# Reading an antibody interface on an HNH nuclease domain protein

The target is an HNH nuclease domain-containing protein, possibly just one domain of it. Its binding site combines helical residues, including an acidic pair and an arginine, with neighboring loops.

Target sequence: MAPRRRTGPTDTVRLLVHQRDGGRCVRCDSPRDLTIHHRVNRGMGSSREEWINQPHNLLLVCTTCNSWFEDHPRESYSSGWKVRRPMRPDEMTVIYPGGAEYVLRADGTRARVMPPRRTSAPHSPAGGAR

Starting antibody Fv: VH: EVQLQQSGAELVKPGASVKLSCTASGFPIDDYSLHWVKQRPEQGLEWIGRINPFDGDTKYDPKFQGKATITADTSSNTAYLQLSSLTSEDTAVYYCARKSMMDYWGQGTTLTVSS VL: DIVLTQSQKFMSTSVGDRVSVTCKASQNVFSNLAWYQQKPGQSPKALIYSATNRHSGVPDRFTGSGSGTDFTLTISNVQSEDLAEYFCQQAGNYPLTFGGGTKLEIK

Modelled complex:
Amino acid sequence: MAPRRRTGPTDTVRLLVHQRDGGRCVRCDSPRDLTIHHRVNRGMGSSREEWINQPHNLLLVCTTCNSWFEDHPRESYSSGWKVRRPMRPDEMTVIYPGGAEYVLRADGTRARVMPPRRTSAPHSPAGGAR
Amino acid sequence: EVQLQQSGAELVKPGASVKLSCTASGFPIDDYSLHWVKQRPEQGLEWIGRINPFDGDTKYDPKFQGKATITADTSSNTAYLQLSSLTSEDTAVYYCARKSMMDYWGQGTTLTVSS
Amino acid sequence: DIVLTQSQKFMSTSVGDRVSVTCKASQNVFSNLAWYQQKPGQSPKALIYSATNRHSGVPDRFTGSGSGTDFTLTISNVQSEDLAEYFCQQAGNYPLTFGGGTKLEIK
């Protein structure tokens, strides 16, 4: 058994996160220099949460925004880009570009929170959709 | 206006400890990371470490583990650098700065360790 | 630790010239690189963040370029007040590290 060959998320999980986040940084929408960010840090070995490398704890971000979170703790926590224990990553929403707010799920999907109502509707008459 | 105002020059003896301060104005210090940097003519600029006052998290260069302790007091909008067991190698100018790509720097505090 | 090498420790130029200060990182830092100016007797001043972005109030004759491991600070139309030492700094990995500096002399 070689459980320590990789300490990060699997390639399958990385692909799910990349697809969920549209190949663009969750904070700044850049398509370049992308990496995977852990919302809850993996910790210093005090506990080994099963979910630490699952999609709901992971965001696709550019390396600049990844560093930005280390410099902007207040905004990062309030926007859900960082999550502090004992809060779980599926208990804290995440702000995406344009202000859209989602709950991230372990299966790699996301659920819109309080979706914005379509204002003086552009072209699409999608009214009535659930 | 953003400013980082550092405490005045210090002359101390080897073996002592010193606590340097950095008071921010124009922003609350728990909005951003605060960093400490050492400058000596022959050694250039050396990053000591940083604190995020919002959550109290610290990071240090391993060379300064055990030498430096960084703290912050959000009520006084002030960060601190404590240096222990001072030697002549600790004689330097010490800067505080905001963010990891340091957009604002304090004016520096000169520390002289002399017997 | 990521080592930043500024191969030119000392450069001499004239007012109106264009000069380039280089910085090479021992490992990929992507765009997590900053440039600082330090005039004699002063604290460092931020010039460039994220490799290419000029800080507010910095003259547009200062331009940052590069990514990955090779970075350049270019000063076009050098002015007498540009007499300073220039440092690169990476924020891609802890510990944060600085280049050794490049002293620009104006003749």

Numbering is sequential along each chain. All structures and effects here come from computation, not experiment.

Initially, the heavy chain engages target E70 through Y77 with salt bridges, hydrogen bonds and packing, while the light chain meets target D33, T63 and S67. Each variant is built on, and compared with, the incumbent, the best design so far.

## 1. Heavy Y32->H / S33->Y / F54->Y and light S31->N

This variant ranks far worse and cannot be placed reliably on the target. Heavy S33 had hydrogen-bonded to target D71, while heavy Y32 touched H72 and F54 covered P73, R74 and Y77. Tyrosine may be too large at 33, but the substitutions cannot be separated.

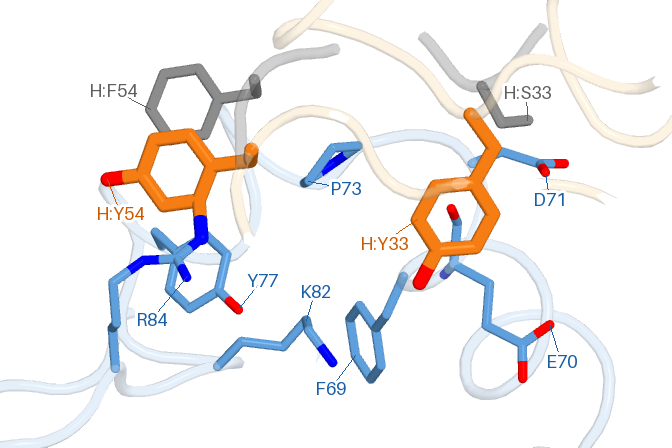
Heavy F54->Y / S33->Y near target D71, P73 and Y77, with old side chains gray, new ones orange and target residues blue. The close-ups each come from a single predicted structure, whose polar contacts are dashed; some don't hold up in repeat predictions, and the text doesn't count them.

## 2. Heavy K99->H

Predicted binding is greatly reduced, and the docking becomes uncertain. In CDR-H3, K99 lies against target D71 and H72. Histidine is shorter and mostly neutral, so it probably loses both reach and charge complementarity.

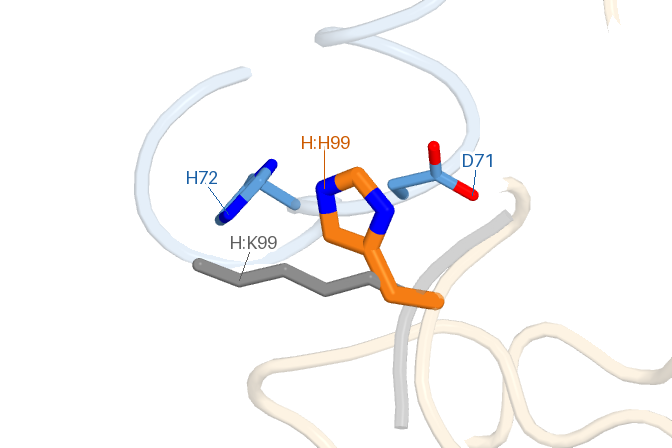
Heavy K99->H beside target D71 and H72.

## 3. Heavy D30->E and light F30->W / N32->L / H55->Y

The combination ranks better and becomes the incumbent. The longer heavy E30 keeps the salt bridge to target R74 and adds packing against it. Light W30 retains the contacts with D33 and T63, light L32 trades a hydrogen bond to S67 for packing against T63 and S67, and light 55 stays off the target. Extra buried surface may explain the gain, though no substitution can be credited alone.

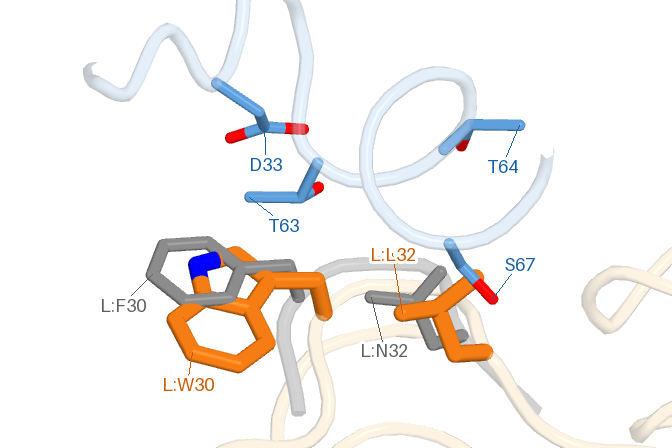
Light N32->L / F30->W with target D33, T63, T64 and S67.

## 4. Heavy H35->E

This substitution is computed to be strongly unfavorable, leaving no dependable model of the complex. Heavy H35 only grazes target D71, but glutamate would bring one negative charge toward another, a likely source of repulsion.

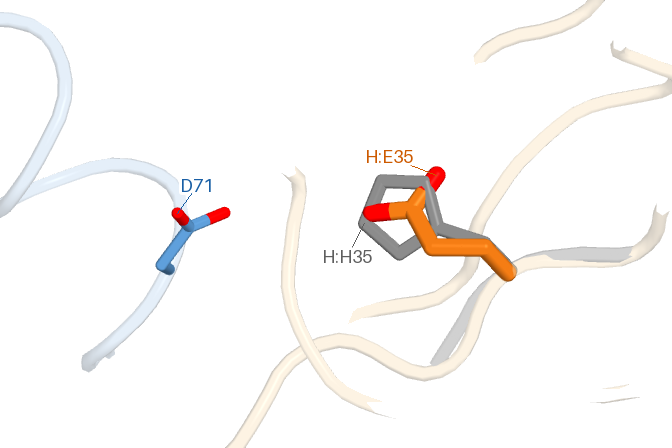
Heavy H35->E near target D71, overlaid on the earlier design's pose.

## 5. Heavy D31->E / D55->Y / S100->A and light Y94->F

The variant ranks far worse, with its position unresolved. Alanine removes the hydroxyl from heavy S100, a hydrogen-bond partner of target D71. Heavy D31's salt bridge to R74 and D55's hydrogen bond to Y77 are also at stake, whereas light Y94 merely brushed E70.

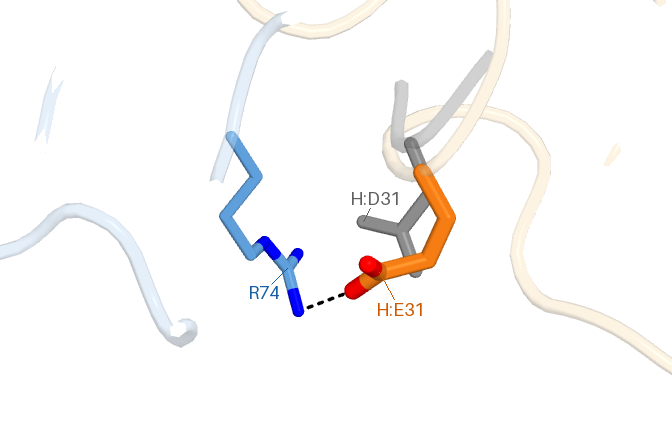
Heavy D31->E beside target R74.

## 6. Heavy S33->T / R50->N and light L32->F / A91->S

Predicted binding is sharply reduced, and no trustworthy arrangement emerges. Asparagine cannot replace heavy R50's salt bridge to target E70. Threonine might also crowd D71, and both light substitutions add bulk near S67, so the cause is ambiguous.

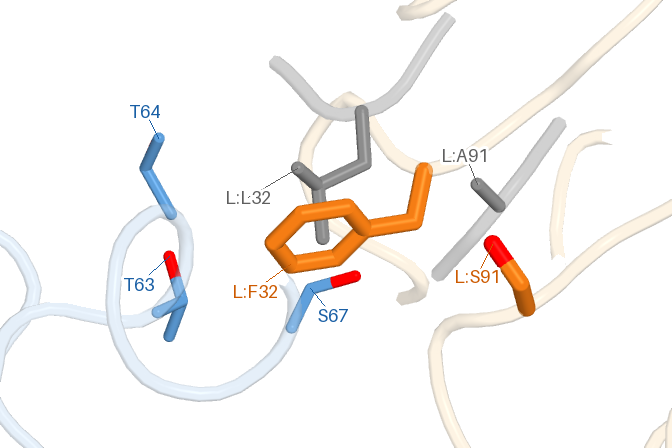
Light L32->F / A91->S near target T63, T64 and S67.

## 7. Heavy D31->G / R50->N / S100->N and light L32->T

This set ranks much worse and yields no reliable complex. It removes the charges that paired heavy D31 with target R74 and heavy R50 with E70, and alters side chains facing D71 and S67. The lost salt bridges are plausible causes, though neither is tested alone.

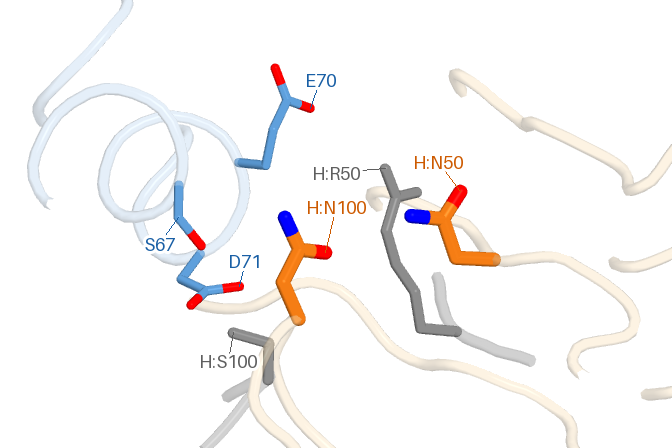
Heavy S100->N / R50->N with target S67, E70 and D71.

## 8. Heavy F54->Y

Predicted binding is essentially unchanged, so the incumbent stays. In CDR-H2, tyrosine covers target P73, R74 and Y77 as phenylalanine does, and its hydroxyl finds no partner. This suggests that variant 1's loss involves its other substitutions.

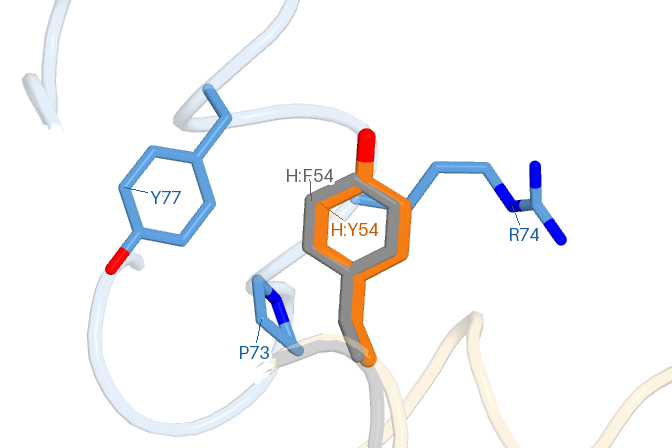
Heavy F54->Y against target P73, R74 and Y77.

## 9. Heavy Y32->S

Serine ranks worse. The CDR-H1 tyrosine rested against target H72, whereas serine only skims D71 and P73. Heavy K99 gains a hydrogen bond to H72, which apparently does not make up for the missing ring.

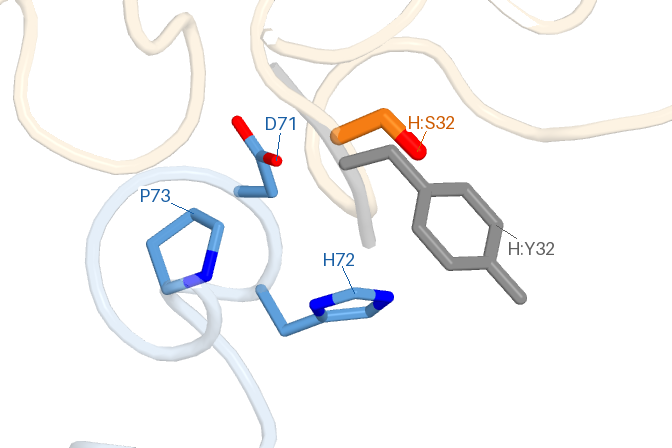
Heavy Y32->S near target D71, H72 and P73.

## 10. Heavy S33->K / N52->F / F54->V / D55->Y

Together these are computed to be highly unfavorable, and the binding mode is undetermined. They replace side chains at positions that hydrogen-bonded to target D71 (heavy S33), the E70 backbone (N52) and Y77 (D55), and shrink the one covering P73. Individual effects cannot be disentangled.

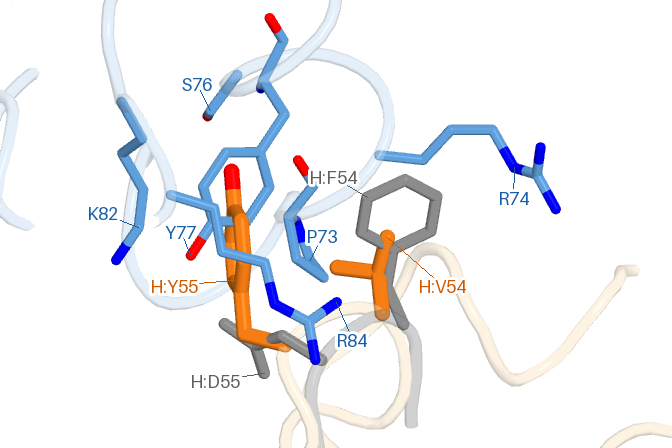
Heavy D55->Y / F54->V near target P73, R74, Y77 and R84, overlaid on the earlier design's pose.

## 11. Heavy N52->Y

Predicted binding is reduced. Tyrosine still touches target P73 and hydrogen-bonds to E70 itself, where asparagine bound its backbone. Heavy D55 gains a salt bridge to R84 but loses its hydrogen bond to Y77, heavy R50 loses its salt bridge to E70, and heavy E30 its packing against R74. The larger ring seems to unsettle its neighbors.

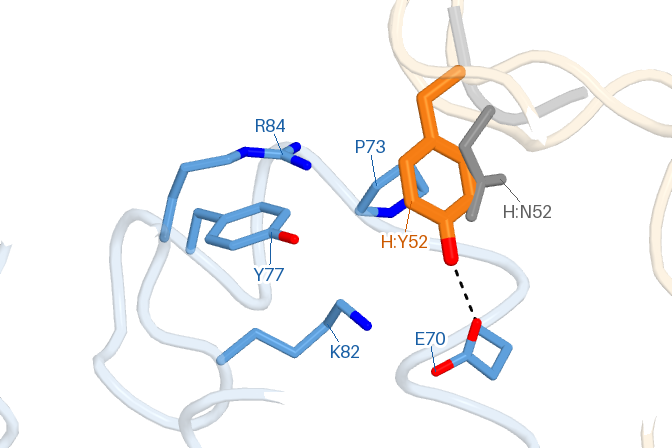
Heavy N52->Y among target E70, P73, Y77 and R84.

## 12. Light Y94->H

This variant ranks about level with the incumbent and is not kept. The CDR-L3 tyrosine has only a glancing contact with target E70 and histidine has no steady one, suggesting a peripheral position.

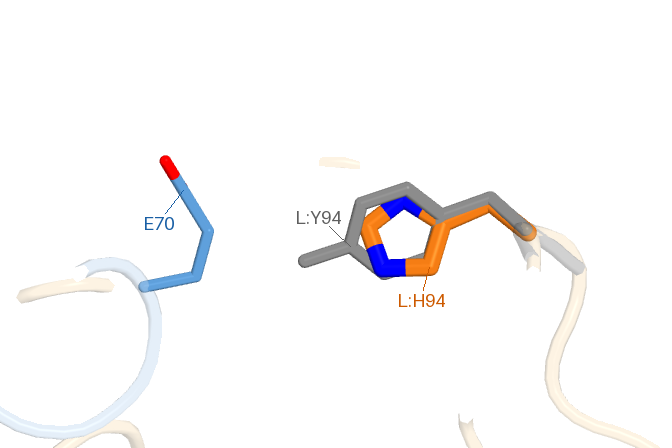
Light Y94->H near target E70.

## 13. Heavy F54->K

Lysine ranks far worse, and the antibody has no well-defined placement. Phenylalanine offered a nonpolar face to target P73, R74 and Y77. A positive charge here is probably repelled by R74 and nearby R84.

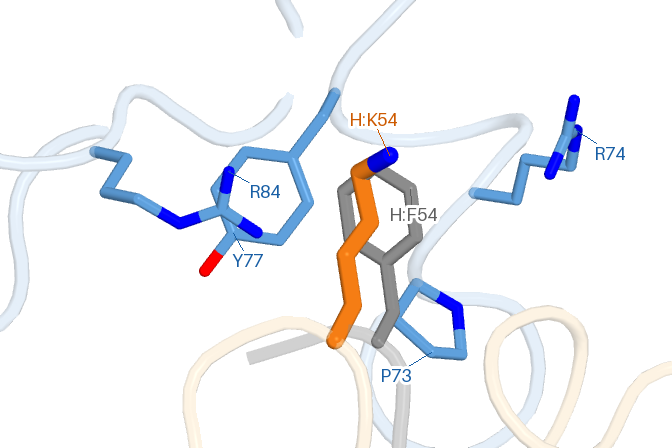
Heavy F54->K with target P73, R74, Y77 and R84.

## 14. Heavy F54->V

Predicted binding is improved, making this the new incumbent. Valine keeps the packing against target P73, R74 and Y77, and its backbone hydrogen-bonds to R84. Heavy E30 gains a backbone-to-backbone hydrogen bond with R74, while heavy N52 loses its bond to the E70 backbone. A compact nonpolar side chain may let the loops sit closer, a benefit hidden in variant 10.

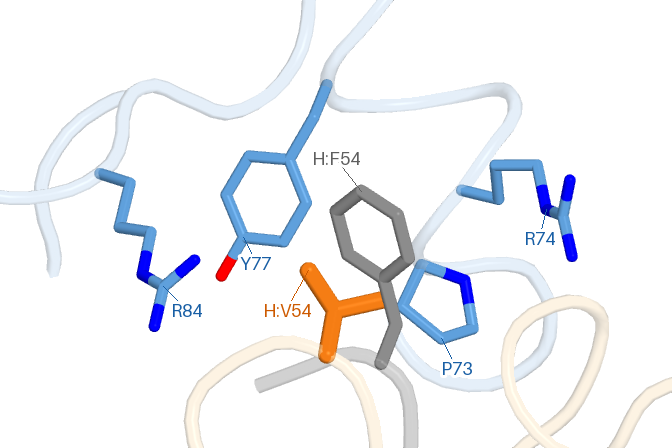
Heavy F54->V with target P73, R74, Y77 and R84.

## 15. Light L32->F

The substitution is computed to be unfavorable. Leucine touches target S67 in the incumbent, and phenylalanine extends to T63 and T64 as well. However, light W30 loses its contacts with D33 and T63, so the two CDR-L1 aromatics appear to compete for space.

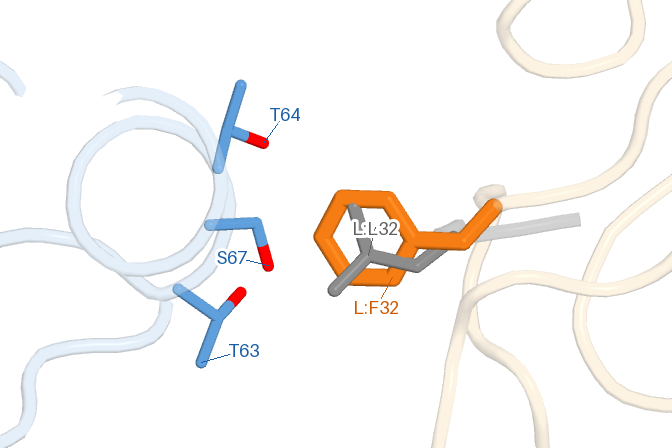
Light L32->F against target T63, T64 and S67.

## 16. Heavy Y32->M / S33->I / D57->Q / K99->R

The result ranks far worse, with no credible docking. Heavy D57 had no steady contact, but the other positions surround target D71 and H72. Losing the S33 hydroxyl and Y32 ring may matter, and arginine might fit poorly despite conserving the charge.

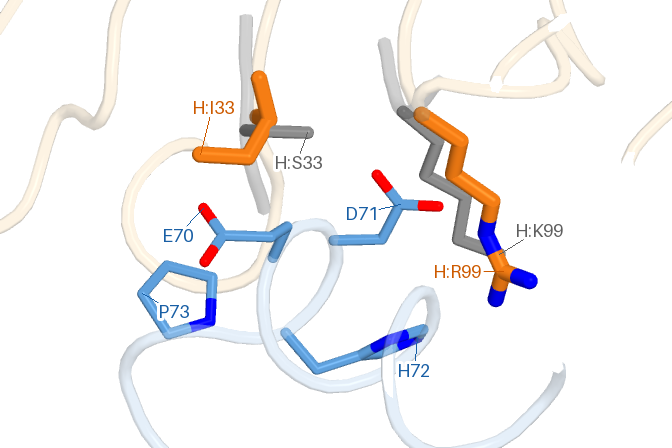
Heavy S33->I / K99->R near target E70, D71, H72 and P73.

## 17. Heavy E30->P / S33->K / K99->E and light L32->I

Predicted binding is heavily reduced, and the complex is poorly defined. Proline cannot keep heavy E30's salt bridge to target R74, lysine may crowd D71, and glutamate at 99 puts like charge beside it. Any could contribute, masking the effect of light I32 near S67.

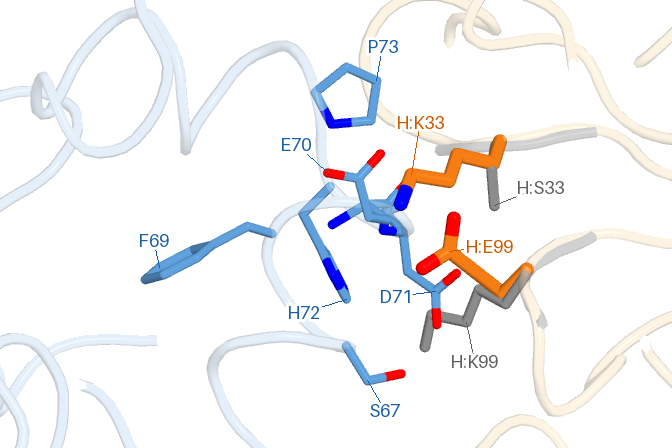
Heavy S33->K / K99->E near target E70, D71 and H72, overlaid on the earlier design's pose.

## What this target wants from a binder

The best design is variant 14, carrying heavy D30->E / F54->V and light F30->W / N32->L / H55->Y. It ranks far better than the start, with a confidently predicted interface.

Final design: VH: EVQLQQSGAELVKPGASVKLSCTASGFPIEDYSLHWVKQRPEQGLEWIGRINPVDGDTKYDPKFQGKATITADTSSNTAYLQLSSLTSEDTAVYYCARKSMMDYWGQGTTLTVSS VL: DIVLTQSQKFMSTSVGDRVSVTCKASQNVWSLLAWYQQKPGQSPKALIYSATNRYSGVPDRFTGSGSGTDFTLTISNVQSEDLAEYFCQQAGNYPLTFGGGTKLEIK

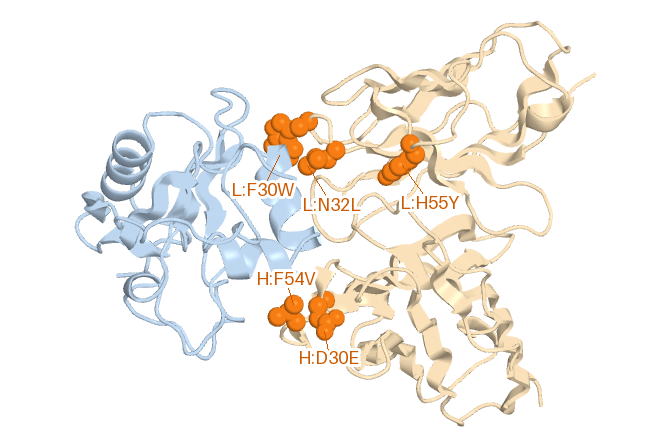
The whole final complex, with the target pale blue, the binder pale orange and side chains that differ from the start as orange spheres.

The predictions favor a polar center around target D71: serines at heavy 33 and 100 for hydrogen bonds, lysine at heavy 99, and tyrosine at heavy 32 against H72. On either side, acidic heavy 30 and 31 pair with R74, and heavy R50 with E70. Support for the serines and salt bridges is less direct, because they change only in combinations.

At target P73, R74 and Y77, the models prefer compact, nonpolar valine at heavy 54, though aromatics are tolerated. Small polar heavy N52 and D55 flank it, both hydrogen-bonding to Y77 in the final model. Light W30 covers D33 and T63, with moderately sized L32 against S67.

The predictions argue against negative charge at heavy 35, positive charge at heavy 54, histidine at heavy 99, serine at heavy 32, and aromatic bulk at heavy 52 or light 32, where new contacts come at the expense of neighboring ones.